Interviewer: How does an antibody grip helices rich in greasy side chains while accommodating the charged loops beside them? That is the problem posed by this Listeria phage tail assembly protein.

Target: MEIRLMKENEKQGVLYKKNKTTMFDAMVGMEYNIRQVERFAGKDEMELTNTYEGIMLQMEGTKDAAKFLVTAFDNQFSVDDVLKGITREDFAGVVNGVLFEVMGGNTDETKKEQK

Starting antibody Fv: VH: QVQLVQSGAEVKKPGASVKVSCKGSGYSSTNSFMHWVRQAPGQRLEWIGEIDPGDGDTRYNQKFKGRVTLTVDISASTAYMELSSLRSEDTAVYYCARQPSLFIPLGIWGQGTLVTVSS VL: DVVMTQSPLSLPVTPGEPASISCRSSQSLLLNEFFSFLNWYLQKPGQSPQLLIYGGSYRYSGVPDRFSGSGSGTDFTLKISRVEAEDVGVYYCMQFKQSPPTFGQGTKVEIK

Predicted complex (target, then binder):
Amino acid sequence: MEIRLMKENEKQGVLYKKNKTTMFDAMVGMEYNIRQVERFAGKDEMELTNTYEGIMLQMEGTKDAAKFLVTAFDNQFSVDDVLKGITREDFAGVVNGVLFEVMGGNTDETKKEQK
Amino acid sequence: QVQLVQSGAEVKKPGASVKVSCKGSGYSSTNSFMHWVRQAPGQRLEWIGEIDPGDGDTRYNQKFKGRVTLTVDISASTAYMELSSLRSEDTAVYYCARQPSLFIPLGIWGQGTLVTVSS
Amino acid sequence: DVVMTQSPLSLPVTPGEPASISCRSSQSLLLNEFFSFLNWYLQKPGQSPQLLIYGGSYRYSGVPDRFSGSGSGTDFTLKISRVEAEDVGVYYCMQFKQSPPTFGQGTKVEIK
Repeated sequence: MEIRLMKENEKQGVLYKKNKTTMFDAMVGMEYNIRQVERFAGKDEMELTNTYEGIMLQMEGTKDAAKFLVTAFDNQFSVDDVLKGITREDFAGVVNGVLFEVMGGNTDETKKEQK
Repeated sequence: QVQLVQSGAEVKKPGASVKVSCKGSGYSSTNSFMHWVRQAPGQRLEWIGEIDPGDGDTRYNQKFKGRVTLTVDISASTAYMELSSLRSEDTAVYYCARQPSLFIPLGIWGQGTLVTVSS
Repeated sequence: DVVMTQSPLSLPVTPGEPASISCRSSQSLLLNEFFSFLNWYLQKPGQSPQLLIYGGSYRYSGVPDRFSGSGSGTDFTLKISRVEAEDVGVYYCMQFKQSPPTFGQGTKVEIK
């Protein structure tokens, strides 16, 4: 699996690779998924976007997603590198793609099941 | 808990079409598919299809091929299911449901819409 | 399509007693040792389905801990450690490994 992070003074960004995922990566992915489910369960979009508590939950979730990416790629980059290196519009897609891959999914077959 | 709000019950004649609406918050998420499921009286639940509100991409159960159309109006936060060429066996409660996260399809359900097709 | 088979189809229970519902799929639902493409739902009388268990064994938010899911591959079990009056309704398993997602016949749980 691969991730490209934008970097200051790097026109094409920096490409990071991980050739083999392990049982540890699957465990990390599943634990992250459980935490996100628990974090947002029972909350609607208005509550998450219009209250201080909801905004703090979204910030926590974003930081946790970045930590997940760092762990999945064996600490080749930092949480700060992730938060600065991926556009807001691409972030969820990148995280979900990596999560799906460490869980042992096939991206072509499982696109609908992933979503 | 978050709920999806569906349009009211419908009575239709064979050969007609029905369009059920499903309003819910949170269509801003590109990873939150809207699913449609039905349940005929005394029967098991049956998946109809799904739509990605982000790009309008759809997938349908082949059983309904050519008769079902799923759409989304993002500005109204509303999904629609249209079923055409209705038959008496299409009498069922129709549900919308959405996934709350990756790996959890059909987690949050609407209240259901009874569609009755009288011959 | 993947065929989902539940047993029993009718389950009369005494309040305070355990209950167990079996679900079998026509093909393996295993993703890995942490996750199977299998959910459990409860449809209470006159209500829409509600999610109880996802991924084979994970309780959804707000679901009491008397509910537990177990199993892997093709054989899954939902257990209620002590049935309460509010637990009556029809329980469904659903697979989502292969499109279309498919449901079991349902298990009607009633107080006797």

Designer: Every structure and outcome here is computed, not measured. Numbering runs sequentially along each chain, with no antibody scheme.

Interviewer: Heavy Leu102 rests against target Asn96 and Leu99, light Tyr54 meets target Val37, and light Gln98 has no steady partner. What does heavy L102Y with light Y54L/Q98Y do?

Designer: It is predicted to destabilize the complex. No reliable pose emerges, and no single edit can be blamed.

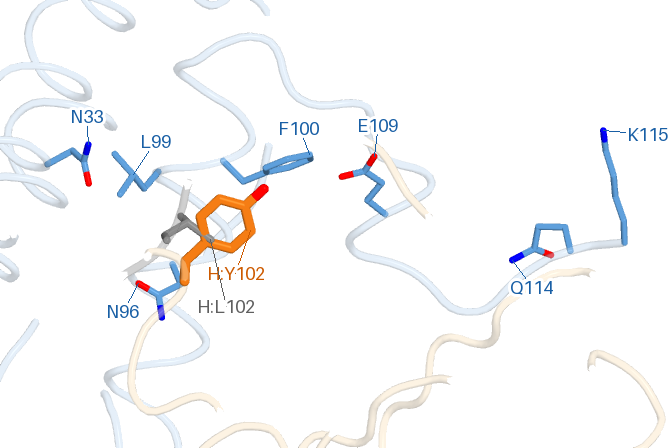
Heavy L102Y, old side chain gray and new orange, with target residues including Asn96 and Leu99 in blue. The close-ups each come from a single predicted structure, whose polar contacts are dashed; the description keeps to bonds found in a majority of the models.

Interviewer: Light Asn32 hydrogen-bonds to the backbone of target Met103. What about N32D?

Designer: Destabilization is predicted, with an uncertain pose. Aspartate probably cannot replace the amide as a hydrogen-bond donor.

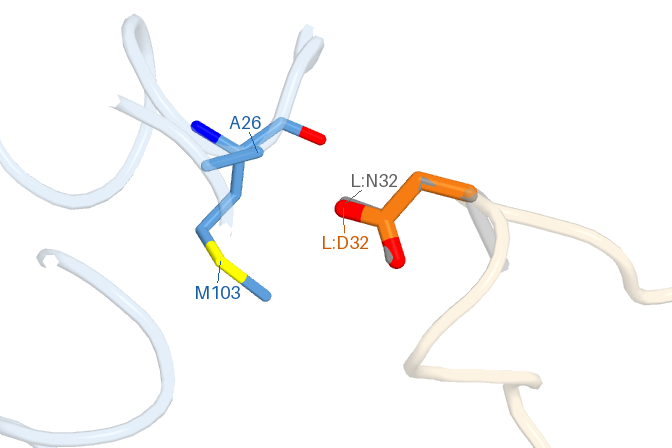
Light N32D, laid onto the earlier pose, beside target Ala26 and Met103.

Interviewer: And heavy F33D/P100F, where neither original residue holds a steady contact?

Designer: That is predicted to stabilize the complex greatly, and becomes the current lead. The pose shifts, heavy Asp33 forms a salt bridge with target Lys115, and heavy Phe100 covers target Val37, Phe40 and Ala41. Charge pairing and nonpolar burial may both contribute.

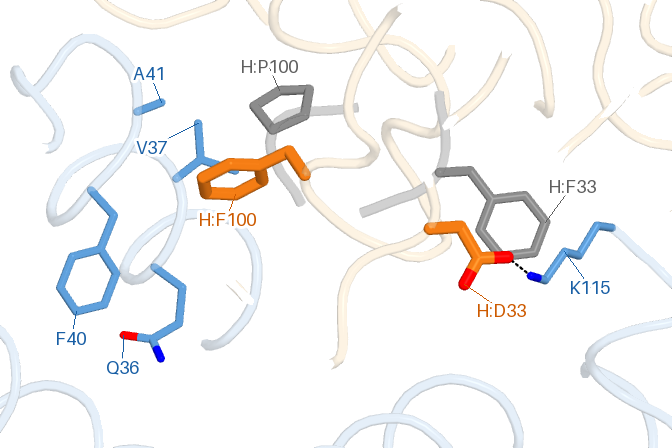
Heavy F33D/P100F with target Val37, Phe40, Ala41 and Lys115.

Interviewer: Heavy Gln99 grazes target Lys115, heavy Leu102 meets target Phe100, and light Glu33 meets target Met23. How does heavy Q99D/L102M with light E33W fare?

Designer: The predicted complex is less stable. In a shifted pose, the methionine and tryptophan keep those partners and heavy Ser101 hydrogen-bonds to target Asn33, but the aspartate has no steady contact. The contacts leave the cause unclear.

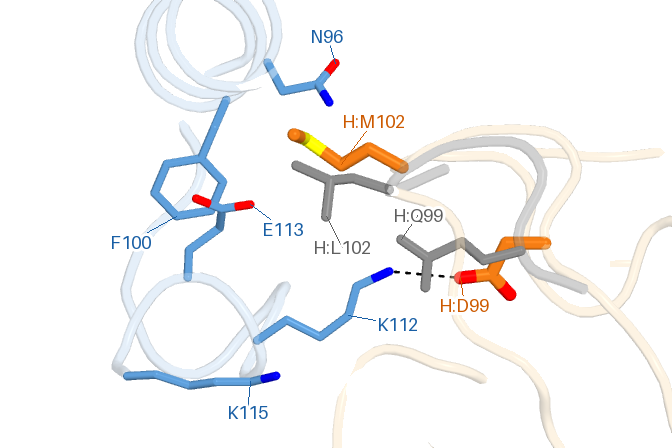
Heavy Q99D/L102M with target Asn96, Phe100 and Lys115.

Interviewer: Heavy Tyr27 skims target Glu45, while light Phe34 lies against target Met23, Ala26, Met27 and Met30. What of heavy Y27N with light F34N?

Designer: Strong destabilization is predicted, without a dependable pose. A small polar amide probably suits that methionine-rich patch poorly, though the heavy edit may contribute.

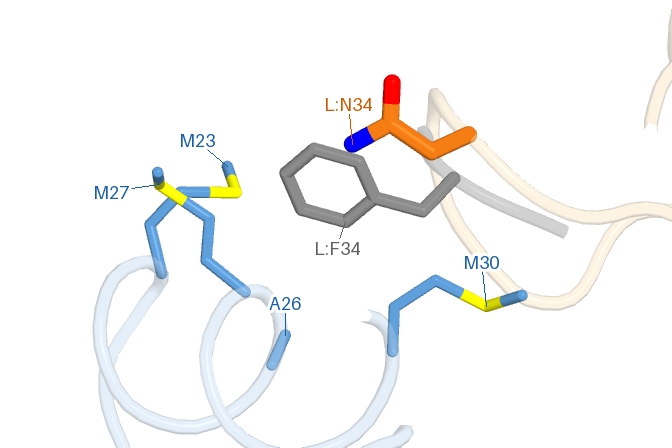
Light F34N, laid onto the earlier pose, with target Met23, Ala26, Met27 and Met30.

Interviewer: Heavy Arg59 just reaches target Gln114. Does R59Q matter?

Designer: Predicted stability is about the same, so arginine stays. Glutamine settles against target Lys112, apparently an even trade.

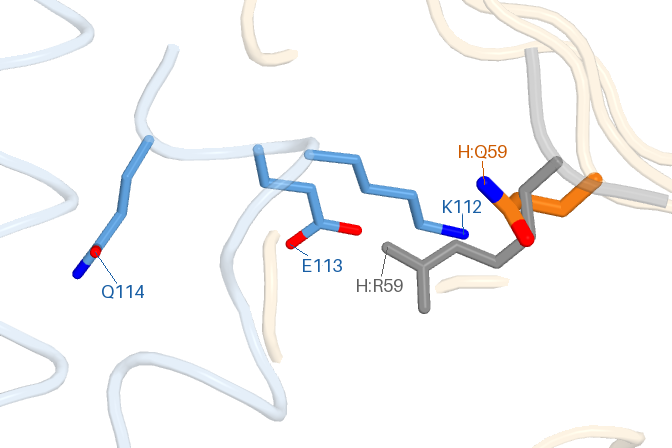
Heavy R59Q with target Lys112, Glu113 and Gln114.

Interviewer: Heavy F100Y with light N32D alters the ring on target Val37, Phe40 and Ala41, and the amide bonded to target Met103. What happens?

Designer: The pair is predicted to destabilize the complex severely, leaving the pose unresolved. N32D is already unfavorable alone in the starting design; burying a hydroxyl may add a cost.

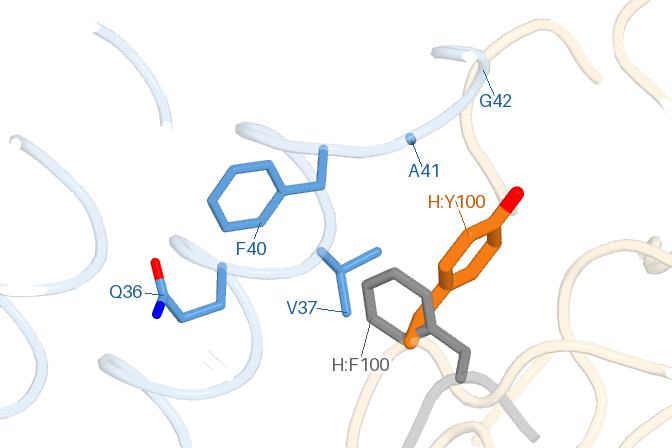
Heavy F100Y with target Val37, Phe40 and Ala41.

Interviewer: Heavy Phe103, in CDR-H3, sits on target Leu99 and Met103. And F103L?

Designer: Leucine is predicted to stabilize the complex and joins the current lead. It keeps both partners and adds target Asn33 and Phe100, suggesting that a branched chain fits better between the helices. Elsewhere, heavy Asp33 pairs with target Lys112.

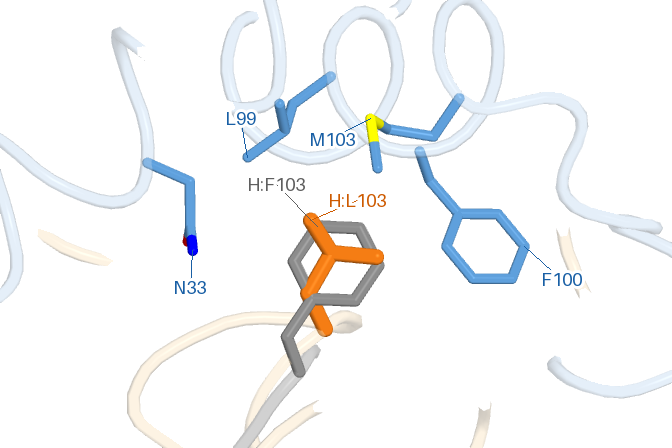
Heavy F103L with target Asn33, Leu99, Phe100 and Met103.

Interviewer: Heavy Gln99 and Ser101 brush target Asn96, the serine also target Asn33, and light Tyr60 covers target Val37 and Ala41. What about heavy Q99E/S101N with light Y60F?

Designer: A more stable complex is predicted, and all three carry forward. Heavy Asn101 hydrogen-bonds to target Asn33, while the other two keep their contacts. That bond is a plausible cause, but no variant isolates it.

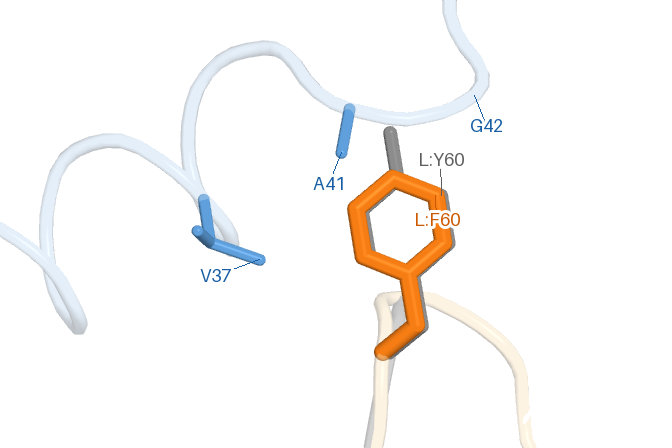
Light Y60F with target Val37, Ala41 and Gly42.

Interviewer: Heavy Pro53 has no lasting contact with the target. What does P53L do?

Designer: It leaves predicted stability essentially unchanged and is dropped. Leucine finds no partner either, which probably explains it.

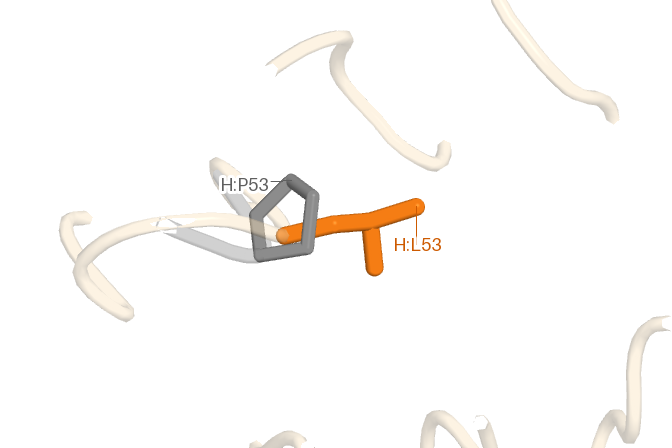
Heavy P53L, with no target residue near enough to draw.

Interviewer: Heavy Ser29 grazes target Glu45, and light Phe34 now touches target Met23, Ala26 and Met27. How about heavy S29F with light F34L?

Designer: The prediction is neutral, so the current lead stands. Leucine holds the same patch, suggesting a ring is unnecessary there. The new phenylalanine finds no steady partner, and gains elsewhere may offset a lost salt bridge.

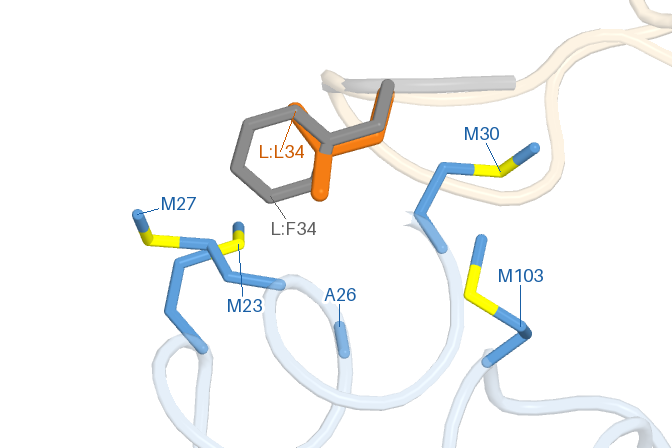
Light F34L with target Met23, Ala26 and Met27.

Interviewer: Heavy Ser28 also skims target Glu45, and light Leu31 lies on target Met103 and Gly104. What comes of heavy S28R with light L31I?

Designer: This variant is predicted to destabilize the complex. Isoleucine keeps both partners, and arginine has no steady one. Heavy Glu50 loses its salt bridge to target Lys112 as heavy Glu99 gains one to target Lys111, possibly a poor exchange.

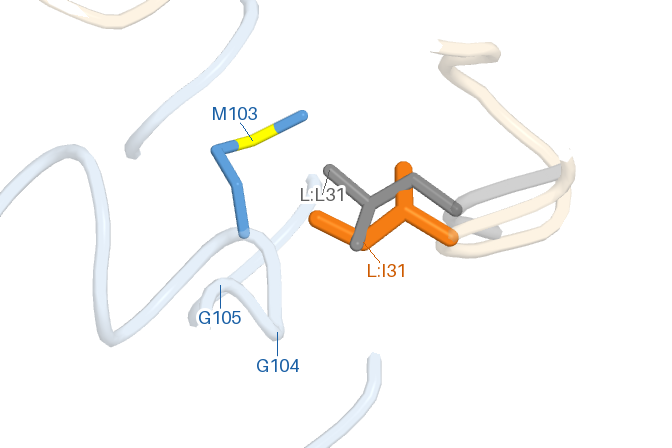
Light L31I with target Met103, Gly104 and Gly105.

Interviewer: Light Tyr54 meets target Val37 from the framework. And Y54T alone?

Designer: A large loss of stability is predicted. Threonine loses the contact, the pose shifts, and heavy Asp33 and Glu50 lose their salt bridges to target Lys112. The bulky ring may brace the whole arrangement.

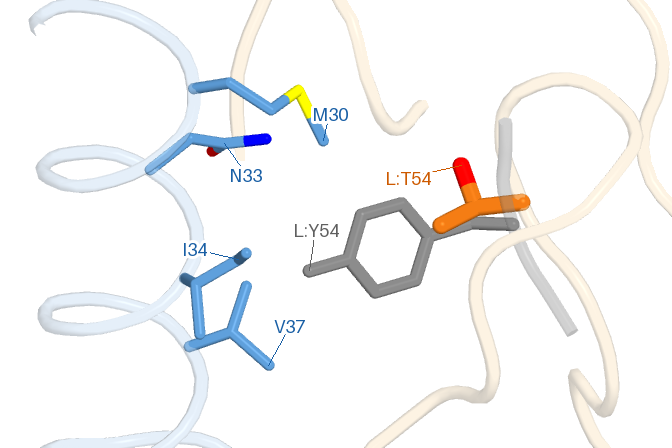
Light Y54T with target Met30, Asn33, Ile34 and Val37.

Interviewer: Heavy Asn31 touches target Ala92, heavy Leu103 touches target Leu99, Phe100 and Met103, and light Tyr54 still meets target Val37. What about heavy N31H/L103M with light Y54I?

Designer: Together they are predicted to destabilize the complex sharply, and no trustworthy pose results. Losing the tyrosine is a likely contributor, though the other edits may matter.

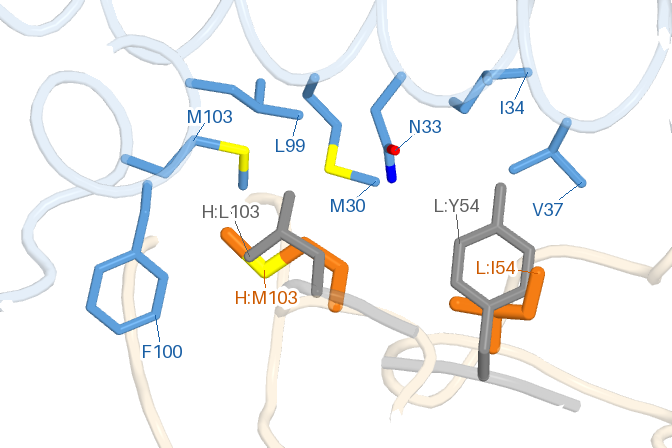
Heavy L103M and light Y54I with target Val37, Leu99, Phe100 and Met103.

Interviewer: Light F34L/F37Q replaces one ring on target Met23, Ala26 and Met27, and another on target Phe100. The result?

Designer: Stabilization is predicted, making this the current lead. Light Leu34 keeps its patch, light Gln37 only grazes target Phe100, and light Asn32 now nestles against target Met103. Since F34L also appears in a neutral variant, F37Q may matter, but the contacts offer no clear explanation.

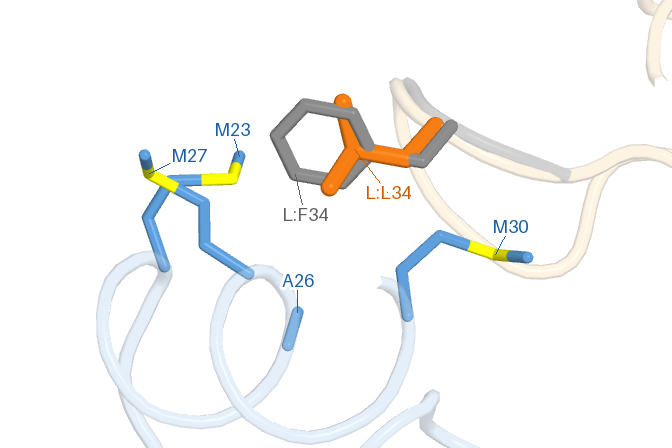
Light F34L with target Met23, Ala26, Met27 and Met30.

Interviewer: Heavy Gly26 brushes target Glu45, heavy Asn101 bonds to target Asn33, and light Tyr58 covers target Met30 and Ile34. How does heavy G26K/N101E with light Y58L do?

Designer: The complex is predicted to be far less stable. The pose shifts, lysine only brushes target Glu45, glutamate loses the hydrogen bond, and leucine retains only target Met30. Either loss could contribute.

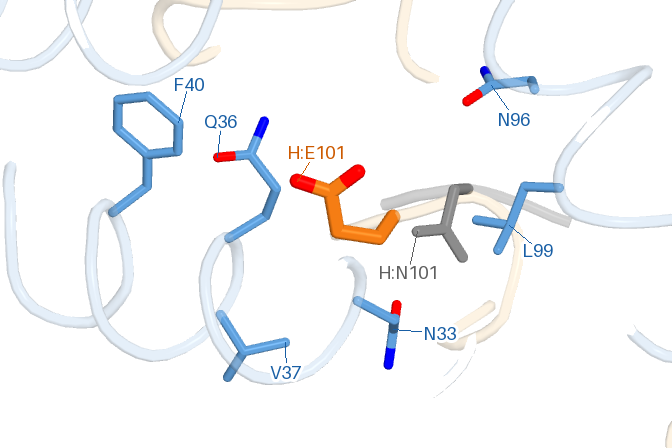
Heavy N101E with target Asn33, Gln36, Val37 and Phe40.

Interviewer: Which design comes out best overall?

Designer: The one carrying heavy F33D/Q99E/P100F/S101N/F103L and light F34L/F37Q/Y60F, predicted to form a far more stable complex than the start.

Final design: VH: QVQLVQSGAEVKKPGASVKVSCKGSGYSSTNSDMHWVRQAPGQRLEWIGEIDPGDGDTRYNQKFKGRVTLTVDISASTAYMELSSLRSEDTAVYYCAREFNLLIPLGIWGQGTLVTVSS VL: DVVMTQSPLSLPVTPGEPASISCRSSQSLLLNELFSQLNWYLQKPGQSPQLLIYGGSYRFSGVPDRFSGSGSGTDFTLKISRVEAEDVGVYYCMQFKQSPPTFGQGTKVEIK

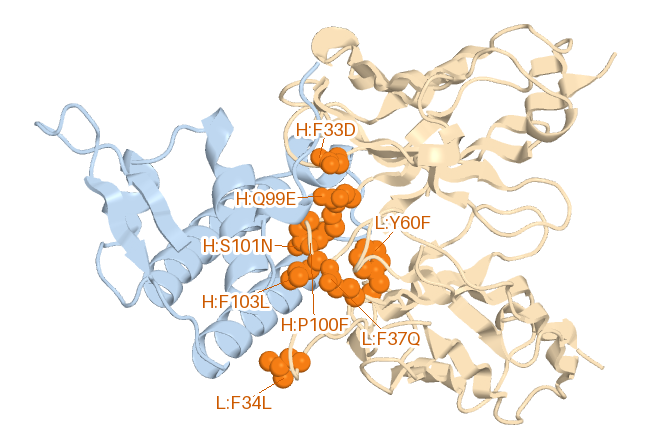
The final complex, target pale blue and binder pale orange, with side chains that differ from the start as orange spheres.

Interviewer: So what does this target want from a binder?

Designer: The predictions favor nonpolar side chains on its helices: heavy Phe100 and light Tyr54 around target Val37, heavy Leu103 against target Leu99 and Met103, light Tyr58 on target Met30 and Ile34, and leucine or phenylalanine at light 34. They favor neutral amides at light 32 and heavy 101 for hydrogen bonds, and acidic residues such as heavy Asp33 near target Lys112.

They disfavor shrinking light Tyr54 or making light 32 acidic. Less certainly, because those edits come in combinations, they disfavor a polar residue at light 34, tyrosine at heavy 100 and glutamate at heavy 101.